Tuning a minibinder against the KH domain of ribosomal protein uS3

The target is the type-2 KH domain of uS3, a protein of the small ribosomal subunit, from Mycolicibacterium smegmatis. The binder is a minibinder of 82 residues.

Target sequence: IRKLLATGLERAGIADVEIERTRDRVRVDIHTARPGIVIGRRGTEADRIRADLEKLTGKQVQLNILEVK

Starting design: SRRRDRMDLLVLLLQAMVGPGNPDVRAVAALAERARTPRQVRRFLVAARRLLAERDPGELPIYRQIFIVVHRQLQRAVDRSQ

Backbone model:
Amino acid sequence: IRKLLATGLERAGIADVEIERTRDRVRVDIHTARPGIVIGRRGTEADRIRADLEKLTGKQVQLNILEVK
Amino acid sequence: SRRRDRMDLLVLLLQAMVGPGNPDVRAVAALAERARTPRQVRRFLVAARRLLAERDPGELPIYRQIFIVVHRQLQRAVDRSQ
Repeated sequence: IRKLLATGLERAGIADVEIERTRDRVRVDIHTARPGIVIGRRGTEADRIRADLEKLTGKQVQLNILEVK
Repeated sequence: SRRRDRMDLLVLLLQAMVGPGNPDVRAVAALAERARTPRQVRRFLVAARRLLAERDPGELPIYRQIFIVVHRQLQRAVDRSQ
């Protein structure tokens, strides 16, 4: 099961990550060849990433998933 | 600064994957806080990579992927500064 999940997530094709921080916000842009893998079913993976980062930083996090062609 | 933001994100990802209270994570976070020169940033990058390599990503493999990309970006930026 781990191998199958790891294979799927490794195939997300993340090419670049941009970060901008301000006093109250963190913006994270993830550039990926396969945005559906990063977003997850009904956005559940992206929501988890955003929630984890908000909890750890104490700031609002804007997470953008951008397709790379 | 983009260097500082990338180091901060790497620490956050380690905190998420390993645990913010883990003493190895705290030690790596301290390296990030003190890093000012390219040599010091490289020391941080080595320590952060080793900590990740010693751990099974378990239930958070997407964070490992993000970590690898950001680590590479920062490594490249530091190498260009020399």

The site on the target spans strand residues such as D16, V17, I19, R21 and I30, a loop running from R11 to I14, and a helical surface that includes V38, I49, D52, L56 and T57. The starting design meets it with helices 1 and 4. Each mutant is made from the best design so far and compared with it, and substitutions always refer to the binder. All structures and outcomes here come from computation, not from experiment.

1. Does L9I hurt or help binding to the target? Prediction: it hurts a great deal. The binder's L9, in helix 1, rests against target I19. Isoleucine keeps that contact, but the binder shifts, separating its D5 from target I19 and its I66 from target I30, while new contacts form with target R2 and L56. Isoleucine branches closer to the backbone than leucine, and that shape may fit the original arrangement poorly.

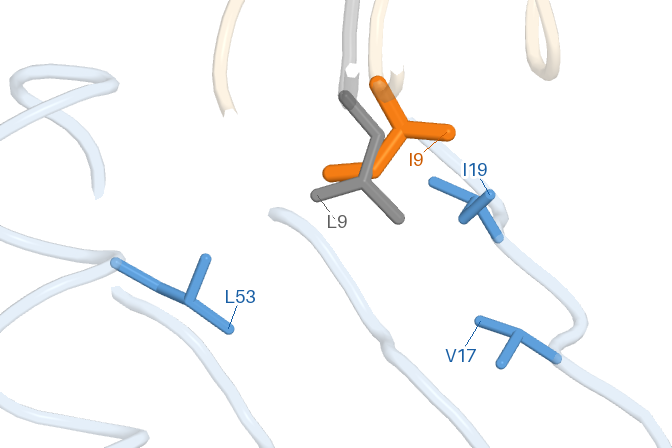
Close-up of L9I, with the old side chain in gray, the new one in orange, and target V17, I19 and L53 in blue. The close-ups each come from a single predicted structure, whose polar contacts are dashed; a bond that most other predictions lack is treated as absent in the text.

2. How does D5V+L9I compare with the best design so far? Prediction: it probably underperforms by a wide margin. Both helix 1 positions still touch target I19, with valine also reaching target R21 and isoleucine target L53. Elsewhere, binder R2 gains a salt bridge to target E20, while binder I62 trades target I49 for I37. The added contacts do not rescue a design carrying L9I, and the effect of D5V itself is unclear.

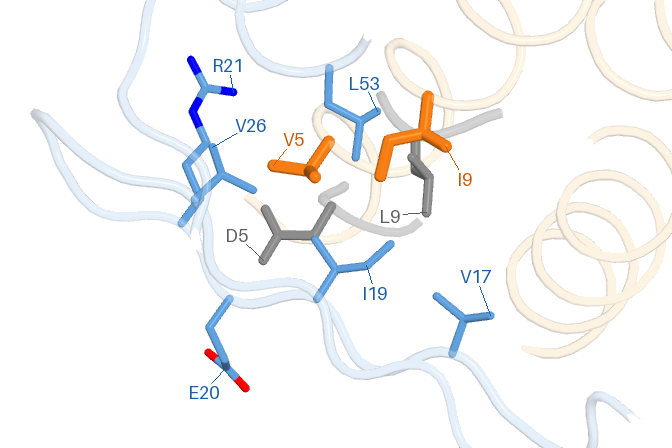
D5V+L9I beside target V17, I19, E20, R21, V26 and L53.

3. Does D5R+V69R weaken or strengthen the association with the target? Prediction: it weakens it greatly. Binder D5 originally lies against target I19, and binder V69, in helix 4, nestles among target I14, D16 and V17. With the arginines, the binder cannot be placed reliably. Long, charged side chains may suit these largely hydrophobic spots badly, though either substitution could be responsible.

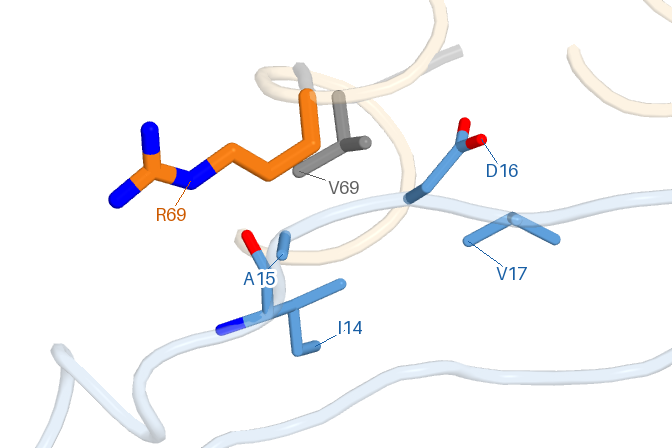
The V69R substitution with target I14, A15, D16 and V17.

4. Does Y63R help or hurt? Prediction: it hurts slightly. In helix 4, the tyrosine lies against target I49 and D52 and donates a hydrogen bond to the latter. Arginine gives up the packing but forms a salt bridge with target D52, which plausibly makes up part of the loss. Binder R64 also comes close to target R11, a potentially repulsive pairing.

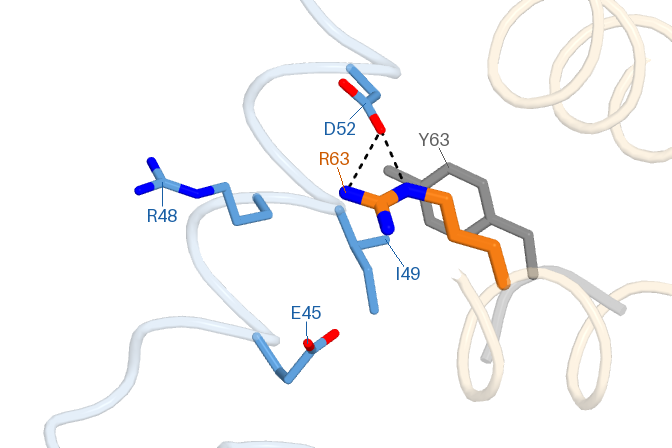
Y63R among target E45, R48, I49 and D52.

5. Is binding increased, decreased or unchanged by V70W+Q73Y? Prediction: sharply decreased. These helix 4 residues face a target strand, where the valine touches V17 and the glutamine hydrogen bonds to D16 and the backbone of V17. The mutant yields no trustworthy bound arrangement. Large aromatic rings may crowd the strand, and losing the glutamine's amide could add to the cost, but the two substitutions are not separated here.

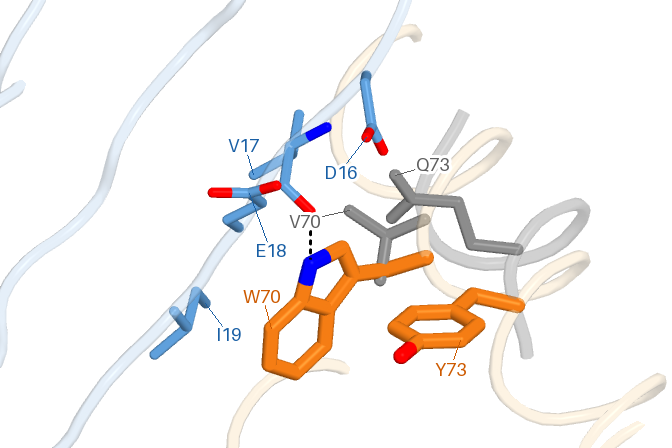
V70W+Q73Y alongside target D16, V17, E18 and I19.

6. Does I66F hurt or help the binder's hold on the target? Prediction: it hurts severely. Binder I66 sits amid the contact face of helix 4, against target I30. With phenylalanine there, it becomes uncertain how the binder docks at all. A reasonable inference is that this space accepts a branched aliphatic side chain but not a broad, rigid ring.

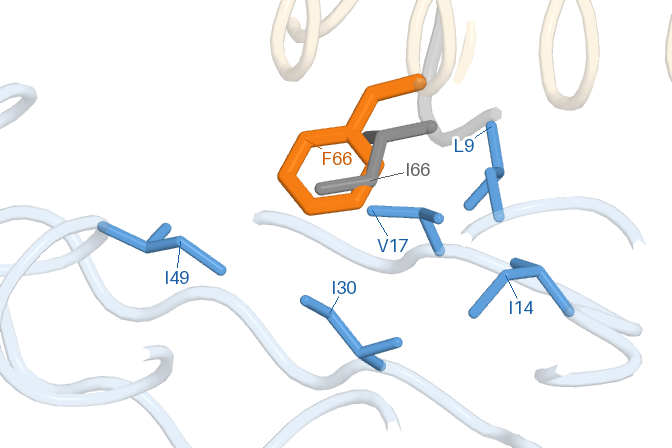
I66F surrounded by target L9, I14, V17, I30 and I49.

7. How does Q65R fare against the best design so far? Prediction: it probably underperforms. The glutamine, in helix 4, only grazes target I14. Arginine lies against target L9 and I14 and hydrogen bonds to the I14 backbone. However, binder D5, I62 and V69 lose their contacts with target I19, I49 and I14, respectively. The local gain seems to come at the expense of established packing.

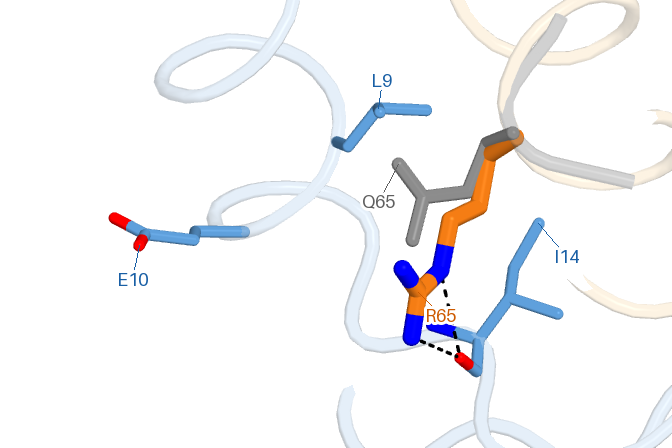
Q65R next to target L9, E10 and I14.

8. Does V70M weaken or strengthen the association? Prediction: it weakens it. Methionine touches target V17 just as valine does. Binder R6 gains salt bridges to target D16 and E18, while binder V69 slips away from target D16. These contacts do not clearly explain the result, although a preference for a compact side chain at position 70 would fit both this mutant and the one containing V70W.

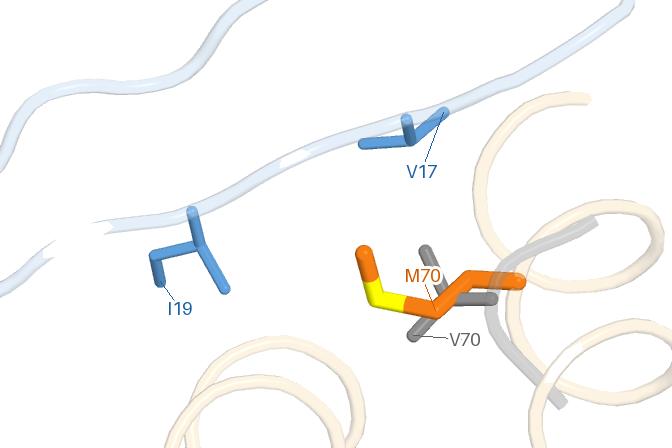
V70M with target V17 and I19.

9. Does D5K+E59W help or hurt? Prediction: it hurts badly. Binder D5 contacts target I19, while binder E59, in a loop, only brushes target R48. No dependable model of the mutant complex emerges, so there are no new contacts to inspect. Lysine could be repelled by nearby target R21, as could the earlier arginine at position 5, but neither is tested alone.

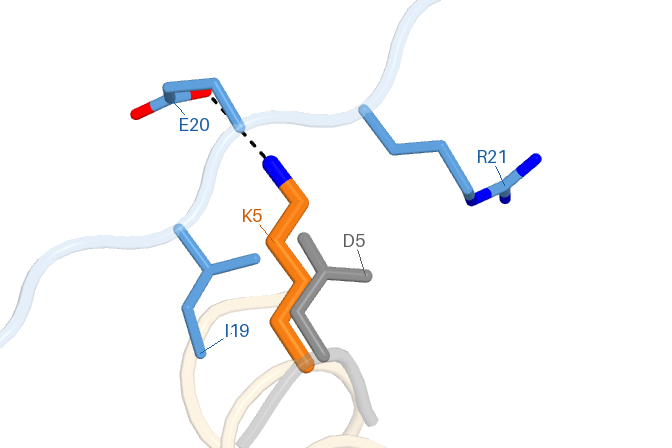
The D5K substitution near target I19, E20 and R21.

10. Does Y63I leave binding increased, decreased or unchanged? Prediction: decreased. Isoleucine preserves the hydrophobic contact with target I49 but loses both the packing and the hydrogen bond with target D52. Arginine, which keeps a polar link to that aspartate, costs less at the same position. Together the mutants suggest that reaching target D52 matters, and that tyrosine is useful because it offers both a ring and a hydroxyl.

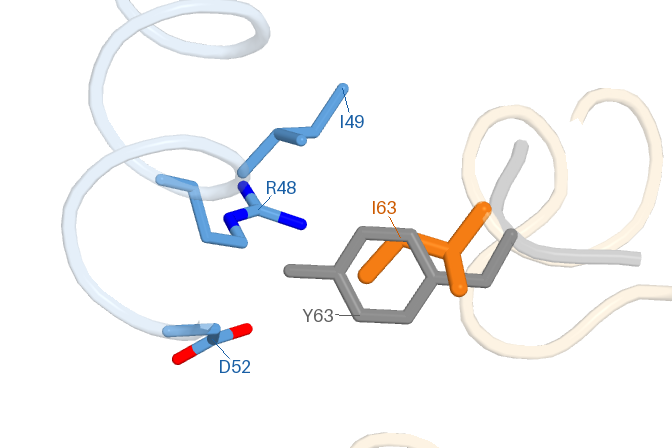
Y63I beside target R48, I49 and D52.

11. Does L12Y hurt or help binding to the target? Prediction: it helps. The leucine, in helix 1, leans on target L56 and T57, and tyrosine keeps the same partners. Elsewhere, binder I62 loses touch with target I49. The contacts alone do not account for the gain, though the broader ring may cover this part of the target helix better. L12Y is carried forward in the new best design so far.

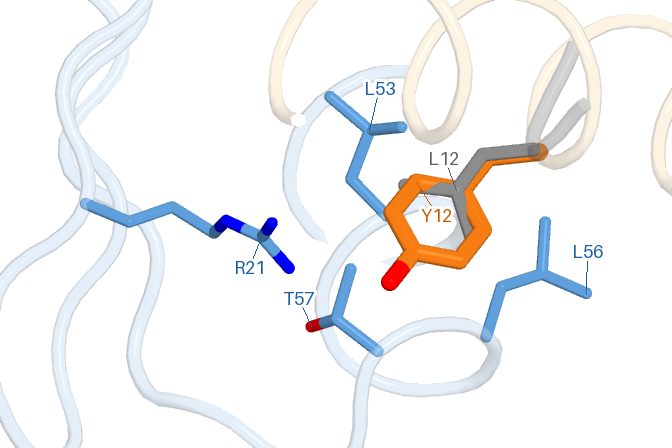
L12Y with target R21, L53, L56 and T57.

12. How does R4Q compare with the best design so far? Prediction: it probably matches it. The arginine, early in helix 1, makes only marginal contact with target R21, and glutamine has no lasting partner. Binder Q65 picks up target A12, while binder R64 and R72 approach target arginines. Position 4 appears to contribute little, and the substitution is not kept.

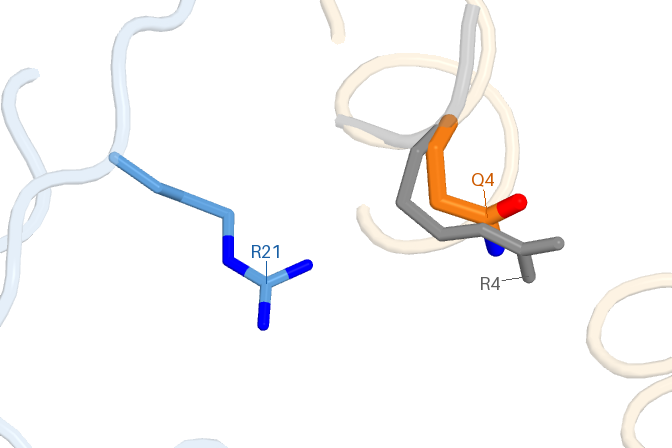
R4Q and target R21.

13. Does R6Q+Q65E weaken or strengthen the association with the target? Prediction: it strengthens it. Position 6, in helix 1, just skims target I19 before and after. At position 65, a loose approach becomes close packing against target R11, A12 and I14, with hydrogen bonds to the backbone of A12, G13 and I14. A carboxylate is well suited to accepting bonds from a loop's backbone NH groups, which makes Q65E the likelier contributor, though this pair cannot establish that. Both substitutions are carried forward.

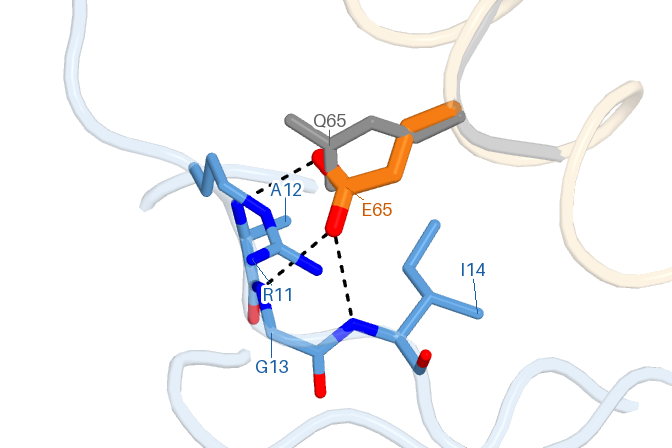
The Q65E substitution beside target R11, A12, G13 and I14.

14. Does A30R+I62V help or hurt? Prediction: it helps slightly. Position 30, in helix 2, makes no persistent contact with the target as either residue. In helix 4, I62 by now rests against target E45, and the smaller valine touches both V38 and E45 of the target. It may settle there more comfortably, but an indirect effect of A30R cannot be excluded. Both join the best design so far.

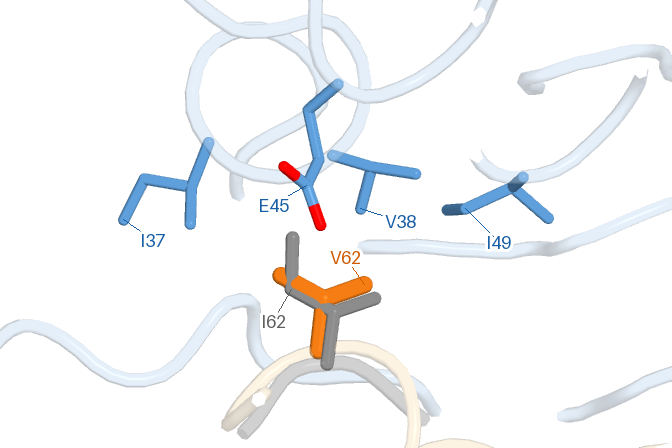
The I62V substitution among target I37, V38, E45 and I49.

15. Is binding increased, decreased or unchanged by Y63R+I68L? Prediction: greatly decreased. Arginine touches target I49 and forms a salt bridge with target D52, but it loses the tyrosine's hydrogen bond to the backbone of target R48 and brings a positive charge close to that residue. Binder Y12 also parts from target L56. Position 68, in helix 4, has no stable target partner either way. The loss exceeds that of Y63R alone, which could reflect charge repulsion, I68L or the substitutions adopted since.

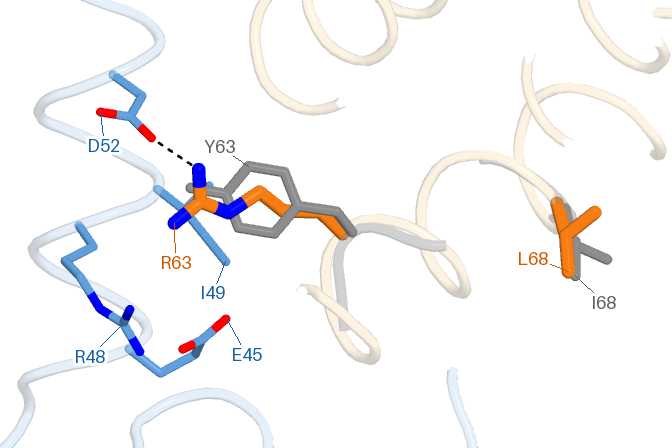
Y63R+I68L with target E45, R48, I49 and D52.

16. Does Q6R hurt or help binding? Prediction: it helps a little. This restores the starting arginine, which, like glutamine, only grazes target I19, so the contacts offer no explanation. The result does suggest that the earlier gain from R6Q+Q65E comes from Q65E. The arginine is kept in the best design so far.

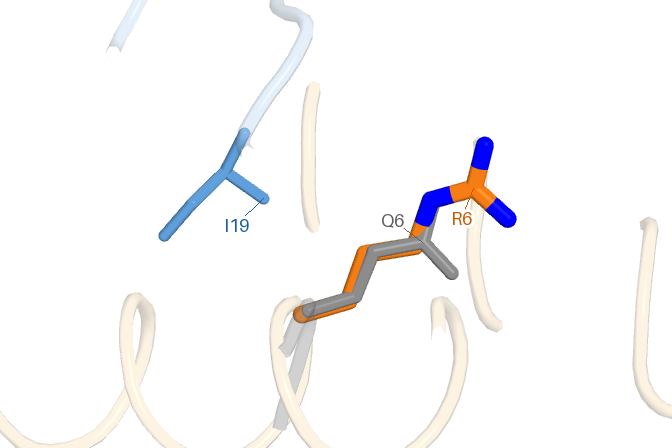
Q6R next to target I19.

17. How does R6Q+D8E fare against the best design so far? Prediction: it probably underperforms. Position 6 remains at the fringe of target I19. Binder D8, in helix 1, both lies against target R21 and forms a salt bridge with it, whereas the longer glutamate keeps only the bridge. Binder D5 loses its packing against target R21, and binder Y12 loses a hydrogen bond to that arginine and its contact with target L56. Since R6Q alone simply undoes a slight gain, D8E probably adds a cost by unsettling this cluster.

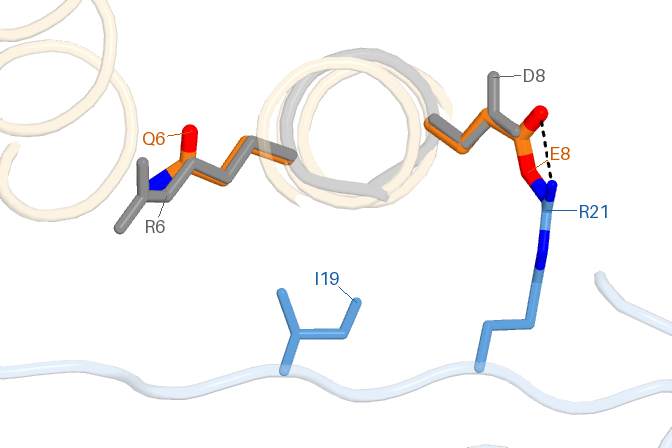
R6Q+D8E with target I19 and R21.

The best design overall is mutant 16, which differs from the start by L12Y+A30R+I62V+Q65E. It is predicted to bind far better than the starting design, and its interface is modelled with confidence.

Final design: SRRRDRMDLLVYLLQAMVGPGNPDVRAVARLAERARTPRQVRRFLVAARRLLAERDPGELPVYREIFIVVHRQLQRAVDRSQ

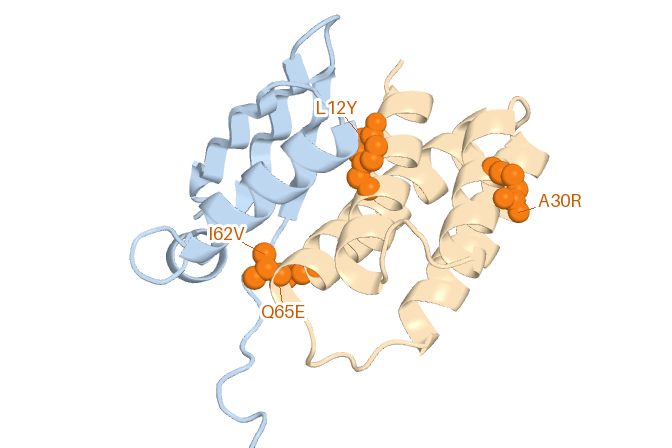
The whole final complex, with the target in pale blue, the binder in pale orange, and the side chains that differ from the start as orange spheres.

So what does this target want from a binder? Along helix 1, the predictions favor short acidic side chains at positions 5 and 8, both forming salt bridges with target R21, and leucine at position 9 against target I19. They prefer tyrosine to leucine at position 12, where in the final model it covers target L56 and T57 and hydrogen bonds to target R21. Binder Q15 adds packing against target L56.

Along helix 4, they favor aliphatic side chains of modest size: V62 against target V38 and E45, and I66, V69 and V70 over the patch formed by target I14, V17 and I30. Polar groups flank this core. Tyrosine at position 63 spans target I49 and D52, glutamate at 65 engages the backbone of the target loop from A12 to I14, and glutamine at 73 hydrogen bonds to target D16 and V17.

The predictions argue against isoleucine at position 9, bulkier residues at 66 or 70, arginine at 65, and arginine or isoleucine at 63. Positive charges at 5 or 69, tyrosine at 73 and a longer acid at 8 also look unfavorable, though that evidence comes only from paired substitutions. Across this site, the predictions tend to favor a new contact only when most of the existing packing stays in place.